Researcher: The target is a mitochondrial-like single-stranded DNA-binding protein from Branchiostoma.

Target sequence: MFGRALRSSVFQLQRGLLRCEGMSEQATNFPLKEKSVNQVTLLGRVGQDPQLRGGIGTRSVTVFSMATNERWQGEDGPMEKTTWHRIAVFQPGLRDLALQYIRKGHRVYLTGKIDTTMYEGQRITSVIADSIIFLSKEGARDDTEEQDDM

Starting minibinder: DSEFDRQFNNPATAHSFLVRMLRQYGLIDEDEFRRLRRGDRELFEQLKREFREFARDYFGVPPQ

Predicted structure:
């Protein structure tokens, strides 16, 4: 078989004073073992209550939209832009928590990655969340329930 | 009729395409993955149907 070389340092192509054939080390601008980063961090407000898509049970995803705002000084005064992000939560535990606890207008901090897939000729871009912090201060209801000073 | 349909209707690509898509989105666990690799035909047909419905609902409908 072959595979074992993948786990040991002897599979290194760059040590090779030679290419290990079929390798595109000769590919003009590809460094060997190049890494990439795909990471997004967002803090913003949810546009609508989340929806469960894809079916009931284990093969589903929680989807919601989230707005982030930017302000800057333009040539003619202050400028503002709102960007809407499509957020998807596939991890089963987090998916269910997001569906249960996120509401329209809530503030949410999340991390994840950008995913772009072609579907029926359209480019669909989502942020796939891998962590979410539910900022409960958005549900002012807790304050009103606070009642007791003793 | 879509690129997904073309991949799924081609016996040479259907299995690998389904496995890749399910794993990419975390929609399959290791046991299911092993069963597909071993040729569990009933599971393959089930997951193909489920993924096509999932894709229509997830990719084809924007969030509200």
């Amino acid at each position: 078989m072959f595979g074992r070389a993948l786990r040991s340092s002897v599979f290194q192509l760059q040590r090779g004073l030679l290419r290990c054939e079929g390798m595109s080390e000769q590919a003009t601008n590809f460094p060997l073992k190049e890494k990439s980063v795909n990471q997004v961090t967002l803090l913003g407000r949810v546009g609508q209550d989340p929806q469960l898509r894809g079916g009931i049970g284990t093969r589903s995803v929680t989807v919601f939209s989230m707005a982030t705002n930017e302000r800057w000084q333009g040539e003619d005064g202050p400028m503002e832009k709102t960007t809407w992000h499509r957020i998807a939560v596939f991890q089963p535990g987090l998916r269910d928590l997001a569906l249960q606890y996120i509401r329209k207008g809530h503030r949410v901090y999340l991390t994840g990655k950008i995913d772009t897939t072609m579907y029926e000729g359209q480019r669909i871009t989502s942020v796939i969340a891998d962590s979410i912090i539910f900022l409960s201060k958005e549900g002012a209801r807790d304050d009103t329930e606070e009642q007791d000073d003793m | 009729d879509s690129e997904f349909d073309r991949q799924f209707n081609n016996p040479a690509t259907a299995h690998s395409f389904l496995v890749r898509m399910l794993r990419q989105y975390g929609l399959i666990d290791e046991d299911e993955f092993r069963r597909l690799r071993r040729g569990d035909r009933e599971l393959f047909e089930q997951l193909k149907r489920e993924f096509r419905e999932f894709a229509r609902d997830y990719f084809g409908v924007p969030p509200q």

All structures and outcomes here are predictions from a structural model, and none has been checked by measurement.

The first trial swaps L to K at position 27 and L to M at position 47. How does it fare?

Modeller: It ranks lower than the starting design, which remains the incumbent. The binder's loop residue L27 packs against target R59 and F90. Lysine keeps R59 and adds hydrogen bonds to the target backbone, but leaves F90, while M47 loses leucine's contact with R59. The binder shifts, trading salt bridges and giving up packing on target V61 and I128. That lost nonpolar contact may outweigh the polar gains.

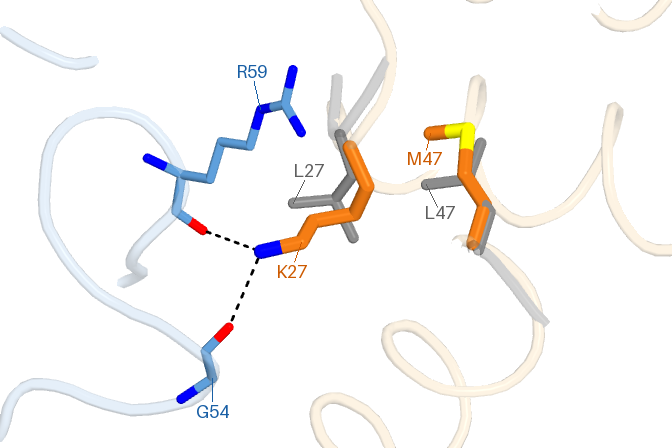
L to K at position 27 and L to M at position 47 near target G54 and R59, with the old binder laid onto the new pose, old side chains gray, new ones orange and target residues blue. Only one of the repeated predictions is pictured each time, with dashes for its possible hydrogen bonds; some don't hold up in repeat predictions, and the text doesn't count them.

Researcher: What about F to W at position 59?

Modeller: That is predicted to bind better, and it joins the incumbent. Both rings sit on the binder's fourth helix and touch target T117, Y119 and I124. The larger indole probably covers this patch more fully, and the gain comes even though binder Q24 loses its hydrogen bond to target D115.

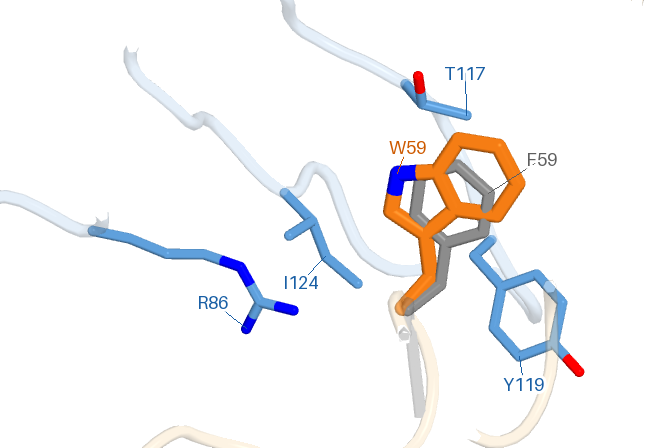
F to W at position 59, beside target T117, Y119 and I124.

Researcher: Next come T to I at position 13 and P to A at position 62.

Modeller: The calculation strongly disfavors the pair and finds no reliable placement for the binder. In the incumbent, the binder's loop residue T13 has no lasting target contact, and its P62 bonds to target R53 through the backbone, which alanine could also do. The contacts don't explain the loss.

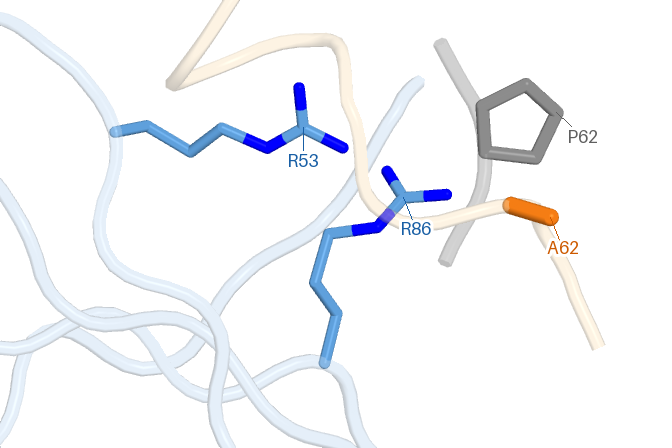
P to A at position 62, with target R53 and R86.

Researcher: And Y to F at position 25, with A to L at position 55?

Modeller: This ranks far lower, with the binding arrangement left uncertain. Y25, on the binder's second helix, packs against target F90, D115 and I128 and hydrogen bonds to D115 and T117. Phenylalanine lacks the hydroxyl for such bonds. Leucine also adds bulk where binder A55 just grazes target Y119, so either swap could be responsible.

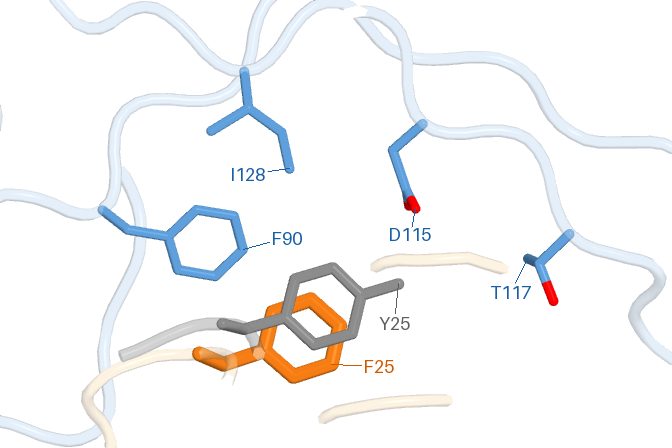
Y to F at position 25, among target F90, D115, T117 and I128.

Researcher: Suppose we swap Q to K at position 24 and Y to W at position 25.

Modeller: It is predicted to bind much worse. Binder K24 forms a salt bridge with target D115, which glutamine hardly reaches. But W25 retains only the packing on target F90, losing I128 and the hydrogen bonds to D115 and T117. I infer that tyrosine's shape and hydroxyl suit this partly polar site, and that a neighboring salt bridge is no substitute.

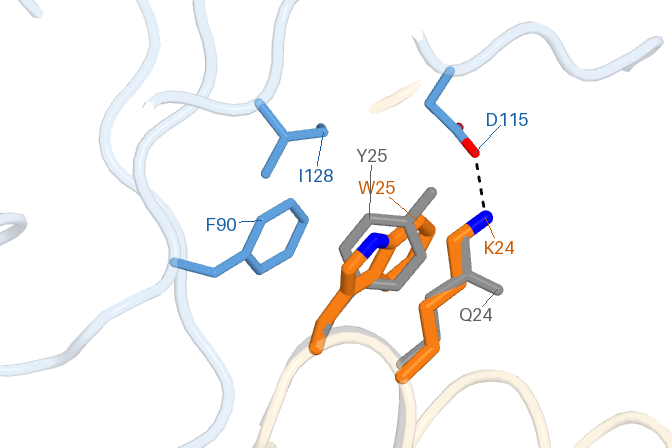
Q to K at position 24 and Y to W at position 25 near target F90, D115 and I128, with the old binder laid onto the new pose.

Researcher: How about Y to D at position 58 and P to R at position 62?

Modeller: That is computed to be highly unfavorable, and no convincing complex emerges. Y58, on the binder's fourth helix, packs against target V61, V63, R86, A88 and F90 and hydrogen bonds to S126. Aspartate would put a short, charged group on a largely nonpolar surface. Arginine at binder position 62 also adds positive charge near target R53, so the causes can't be separated.

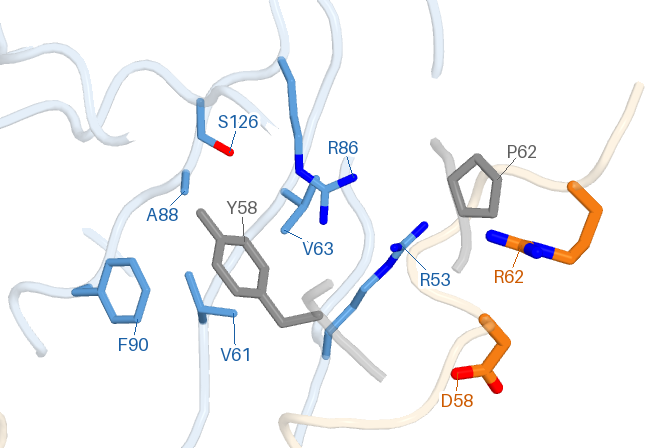
Y to D at position 58 and P to R at position 62, laid onto the earlier design's pose near target R53, V61, V63, R86 and F90.

Researcher: What does Y to E at position 58 do alone?

Modeller: It ranks far lower, and the model cannot settle on a pose. Here the loss belongs to this position alone. Although target R86 offers a nearby positive charge, glutamate probably cannot replace the ring's packing, and burying a carboxylate against valines is costly.

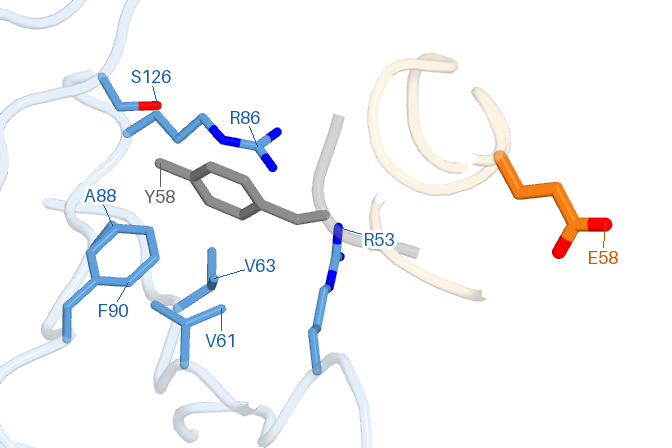
Y to E at position 58, laid onto the earlier design's pose beside target V61, V63, R86, A88 and F90.

Researcher: Take F to Y at position 4 and R to V at position 56.

Modeller: These are heavily disfavored, leaving no trustworthy pose. F4, on the binder's first helix, rests on target T117 and Y119, while binder R56 only brushes Y119. The added hydroxyl may fit poorly, or the branched valine may weaken the fourth helix, but this trial cannot say which.

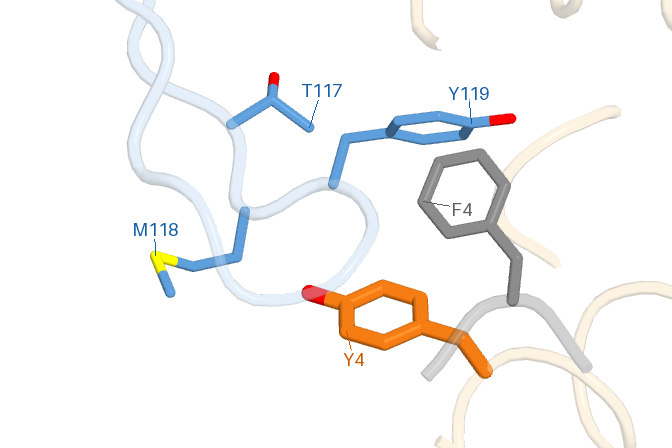
F to Y at position 4, laid onto the earlier design's pose near target T117, M118 and Y119.

Researcher: And Y to F at position 58?

Modeller: The ranking is essentially unchanged, so the incumbent keeps tyrosine. Phenylalanine preserves all the packing and the backbone hydrogen bond to target R86, losing only the bond to S126. Set beside the glutamate result, this suggests that the ring matters and the hydroxyl adds little.

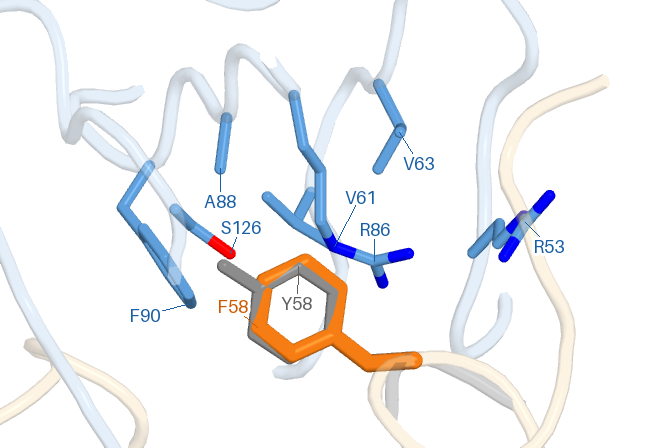
Y to F at position 58, with target V61, V63, R86, A88, F90 and S126.

Researcher: What happens with A to I at position 55 and W to N at position 59?

Modeller: Predicted binding is much worse, and the binder's placement becomes doubtful. Small, polar asparagine is unlikely to cover target T117, Y119 and I124 as tryptophan does. Isoleucine could also crowd the space near Y119, so both swaps are suspects.

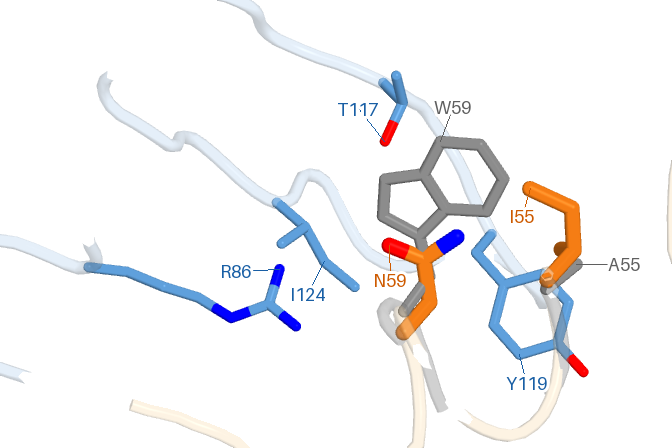
A to I at position 55 and W to N at position 59, near target T117, Y119 and I124.

Researcher: Now W to F at position 59, with V to A at position 61.

Modeller: The pair ranks lower. Binder F59 touches the same target residues as tryptophan, and binder Q24 regains its bond to target D115, reversing the earlier swap. In the binder's tail, A61 keeps the backbone bond to target R53 but loses valine's packing against it. Binder F54 also leaves target S60. The smaller ring probably explains some of the loss, and alanine may add to it.

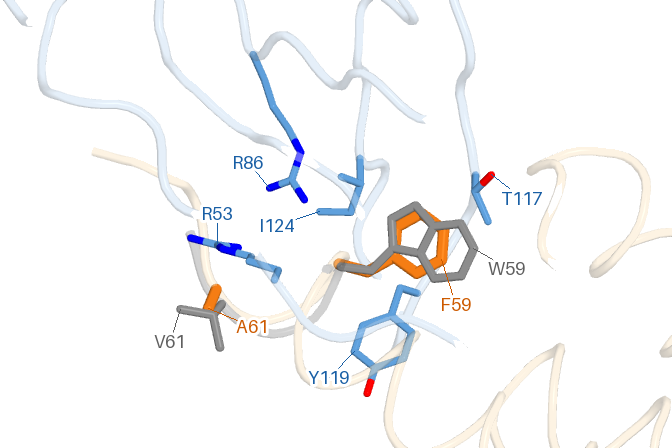
W to F at position 59 and V to A at position 61, with target R53, T117, Y119 and I124.

Researcher: What of F to L at position 8 and D to T at position 29?

Modeller: The calculation favors them, and both are carried forward. Neither position, in the binder's first helix and a loop respectively, touches the target steadily before or after. Binder A55 now packs against target Y119, which might reflect a subtle adjustment of the fold, but the contacts give no clear reason to credit either swap.

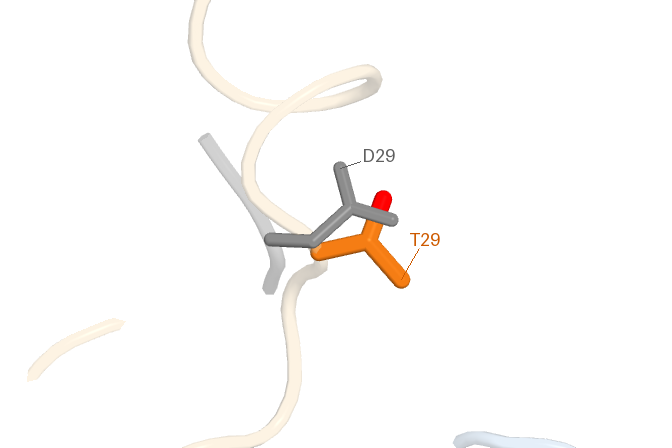
D to T at position 29, with no target residue close enough to be drawn.

Researcher: Consider F to Y at position 54 and Y to A at position 58.

Modeller: That is computed to be very unfavorable, with no dependable pose. F54, on the binder's fourth helix, lies against target G54, S60, V61 and F90, where an extra hydroxyl might be hard to accommodate. Removing the ring at binder position 58 could well be enough to explain the result, so tyrosine at 54 can't be judged separately.

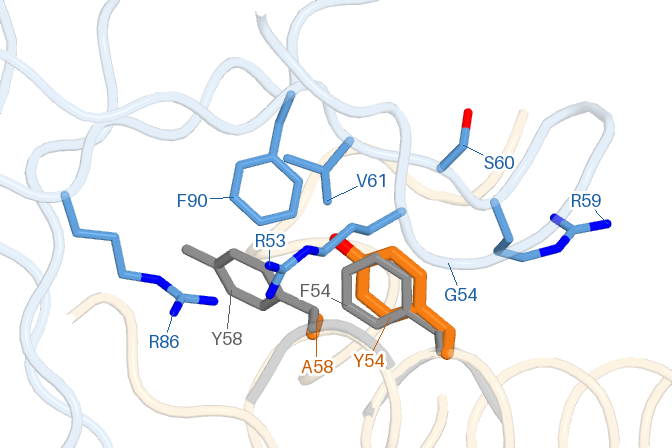
F to Y at position 54 and Y to A at position 58, laid onto the earlier design's pose near target G54, S60, V61, R86 and F90.

Researcher: How do Q to Y at position 24 and P to L at position 63 fare?

Modeller: They are predicted to bind better, and both enter the incumbent. Where glutamine scarcely touches target D115, binder Y24 hydrogen bonds to target K113. In the binder's tail, P63 packs only on target R86, whereas leucine also reaches target V63, F64 and S65. Binder V61 loses a backbone bond to target R86, but the new hydrogen bond, the wider packing or both seem to more than compensate.

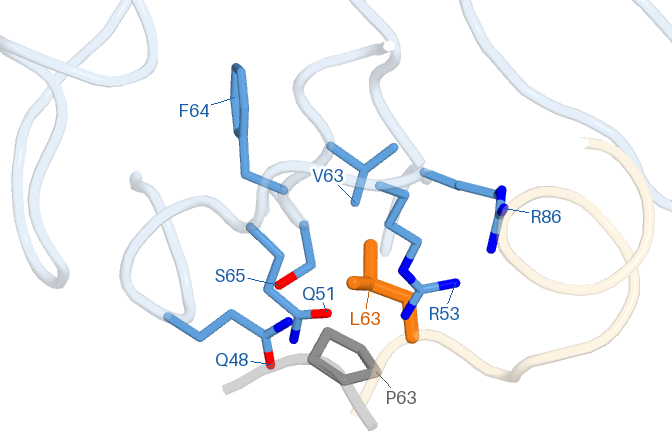
P to L at position 63, beside target V63, F64, S65 and R86.

Researcher: And R to Q at position 37, with P to A at position 62?

Modeller: It ranks about level, and neither swap is kept. Position 37, on the binder's third helix, has no steady target contact either way, and A62 keeps proline's backbone bond to target R53. This makes isoleucine at 13 the likelier cause of the third trial's loss, though the surrounding design has since changed.

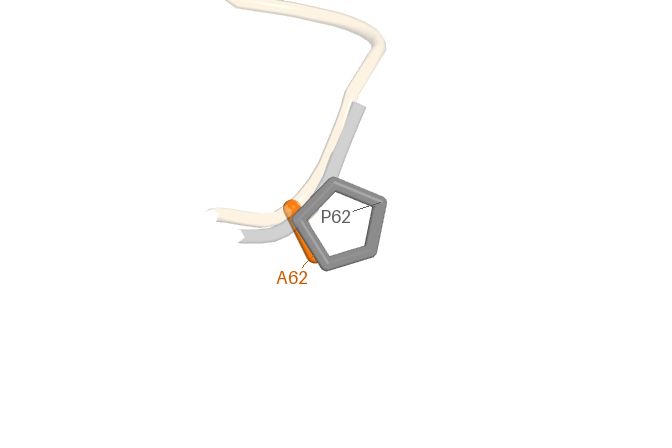
P to A at position 62, with no target residue close enough to be drawn.

Researcher: What about E to D at position 50 and L to Q at position 63?

Modeller: The calculation disfavors this pair. D50, on the binder's fourth helix, keeps the salt bridge to target R59 and also packs against it. Binder Q63, however, loses target V63, F64 and S65 and only grazes R86, while binder V61 and P62 lose their backbone bonds to target R53. Leucine probably helps pin the tail down, although its effect isn't isolated.

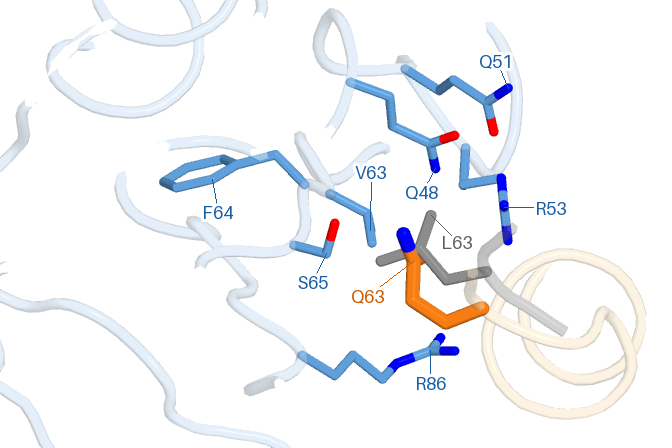
L to Q at position 63, near target R53, V63, F64, S65 and R86.

Researcher: Then Q to A at position 7, with P to A at position 62?

Modeller: There is no appreciable change in predicted binding, and the incumbent stands. Position 7, on the binder's first helix, makes no lasting target contact with either side chain. Binder A62 again holds target R53 through its backbone, so proline's ring appears dispensable.

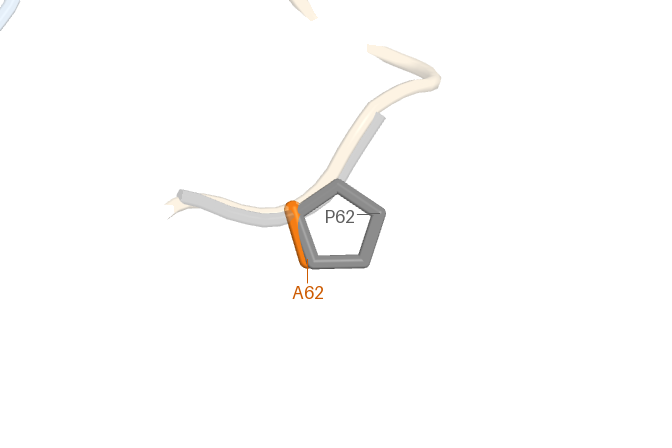
P to A at position 62, with no target residue near enough to show.

Researcher: Which design is best overall?

Modeller: The incumbent, which ranks far higher than the start and has a confidently predicted interface. It carries F to L at position 8, Q to Y at position 24, D to T at position 29, F to W at position 59 and P to L at position 63.

Final sequence: DSEFDRQLNNPATAHSFLVRMLRYYGLITEDEFRRLRRGDRELFEQLKREFREFARDYWGVPLQ

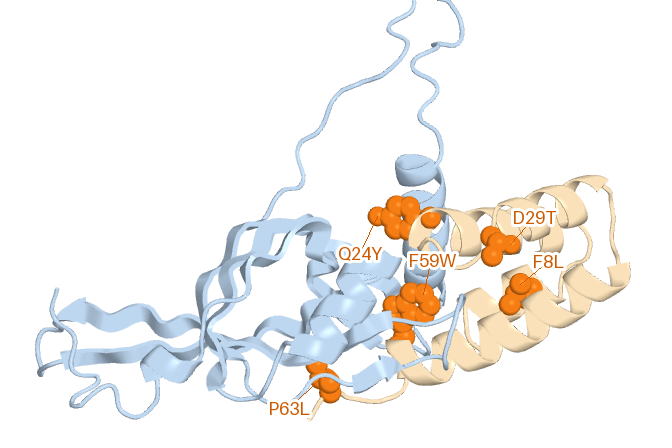
The whole final complex, with the target pale blue, the binder pale orange and the side chains that differ from the start as orange spheres.

Researcher: So what does this target want from a binder?

Modeller: The predictions favor aromatic side chains laid across its strands. The clearest cases are tyrosine or phenylalanine at binder position 58, against target V61, V63, R86, A88 and F90, and tryptophan at 59, against target T117, Y119 and I124. Binder F4 and F54 extend that packing, and Y25 combines it with hydrogen bonds to target D115 and T117.

Around this core, the favored design has nonpolar residues at binder positions 27, 61 and 63, tyrosine at 24 reaching target K113, and acids at 32 and 50 pairing with target R59. Binder positions 7 and 37 tolerate the swaps tried, and 62 accepts alanine.

The calculations argue most directly against an acid in place of the ring at binder position 58. With less certainty, because the swaps come in pairs, they also discourage shrinking 59, replacing Y25, enlarging A55, putting isoleucine at 13, or trading the leucines at 27 and 63 for polar side chains.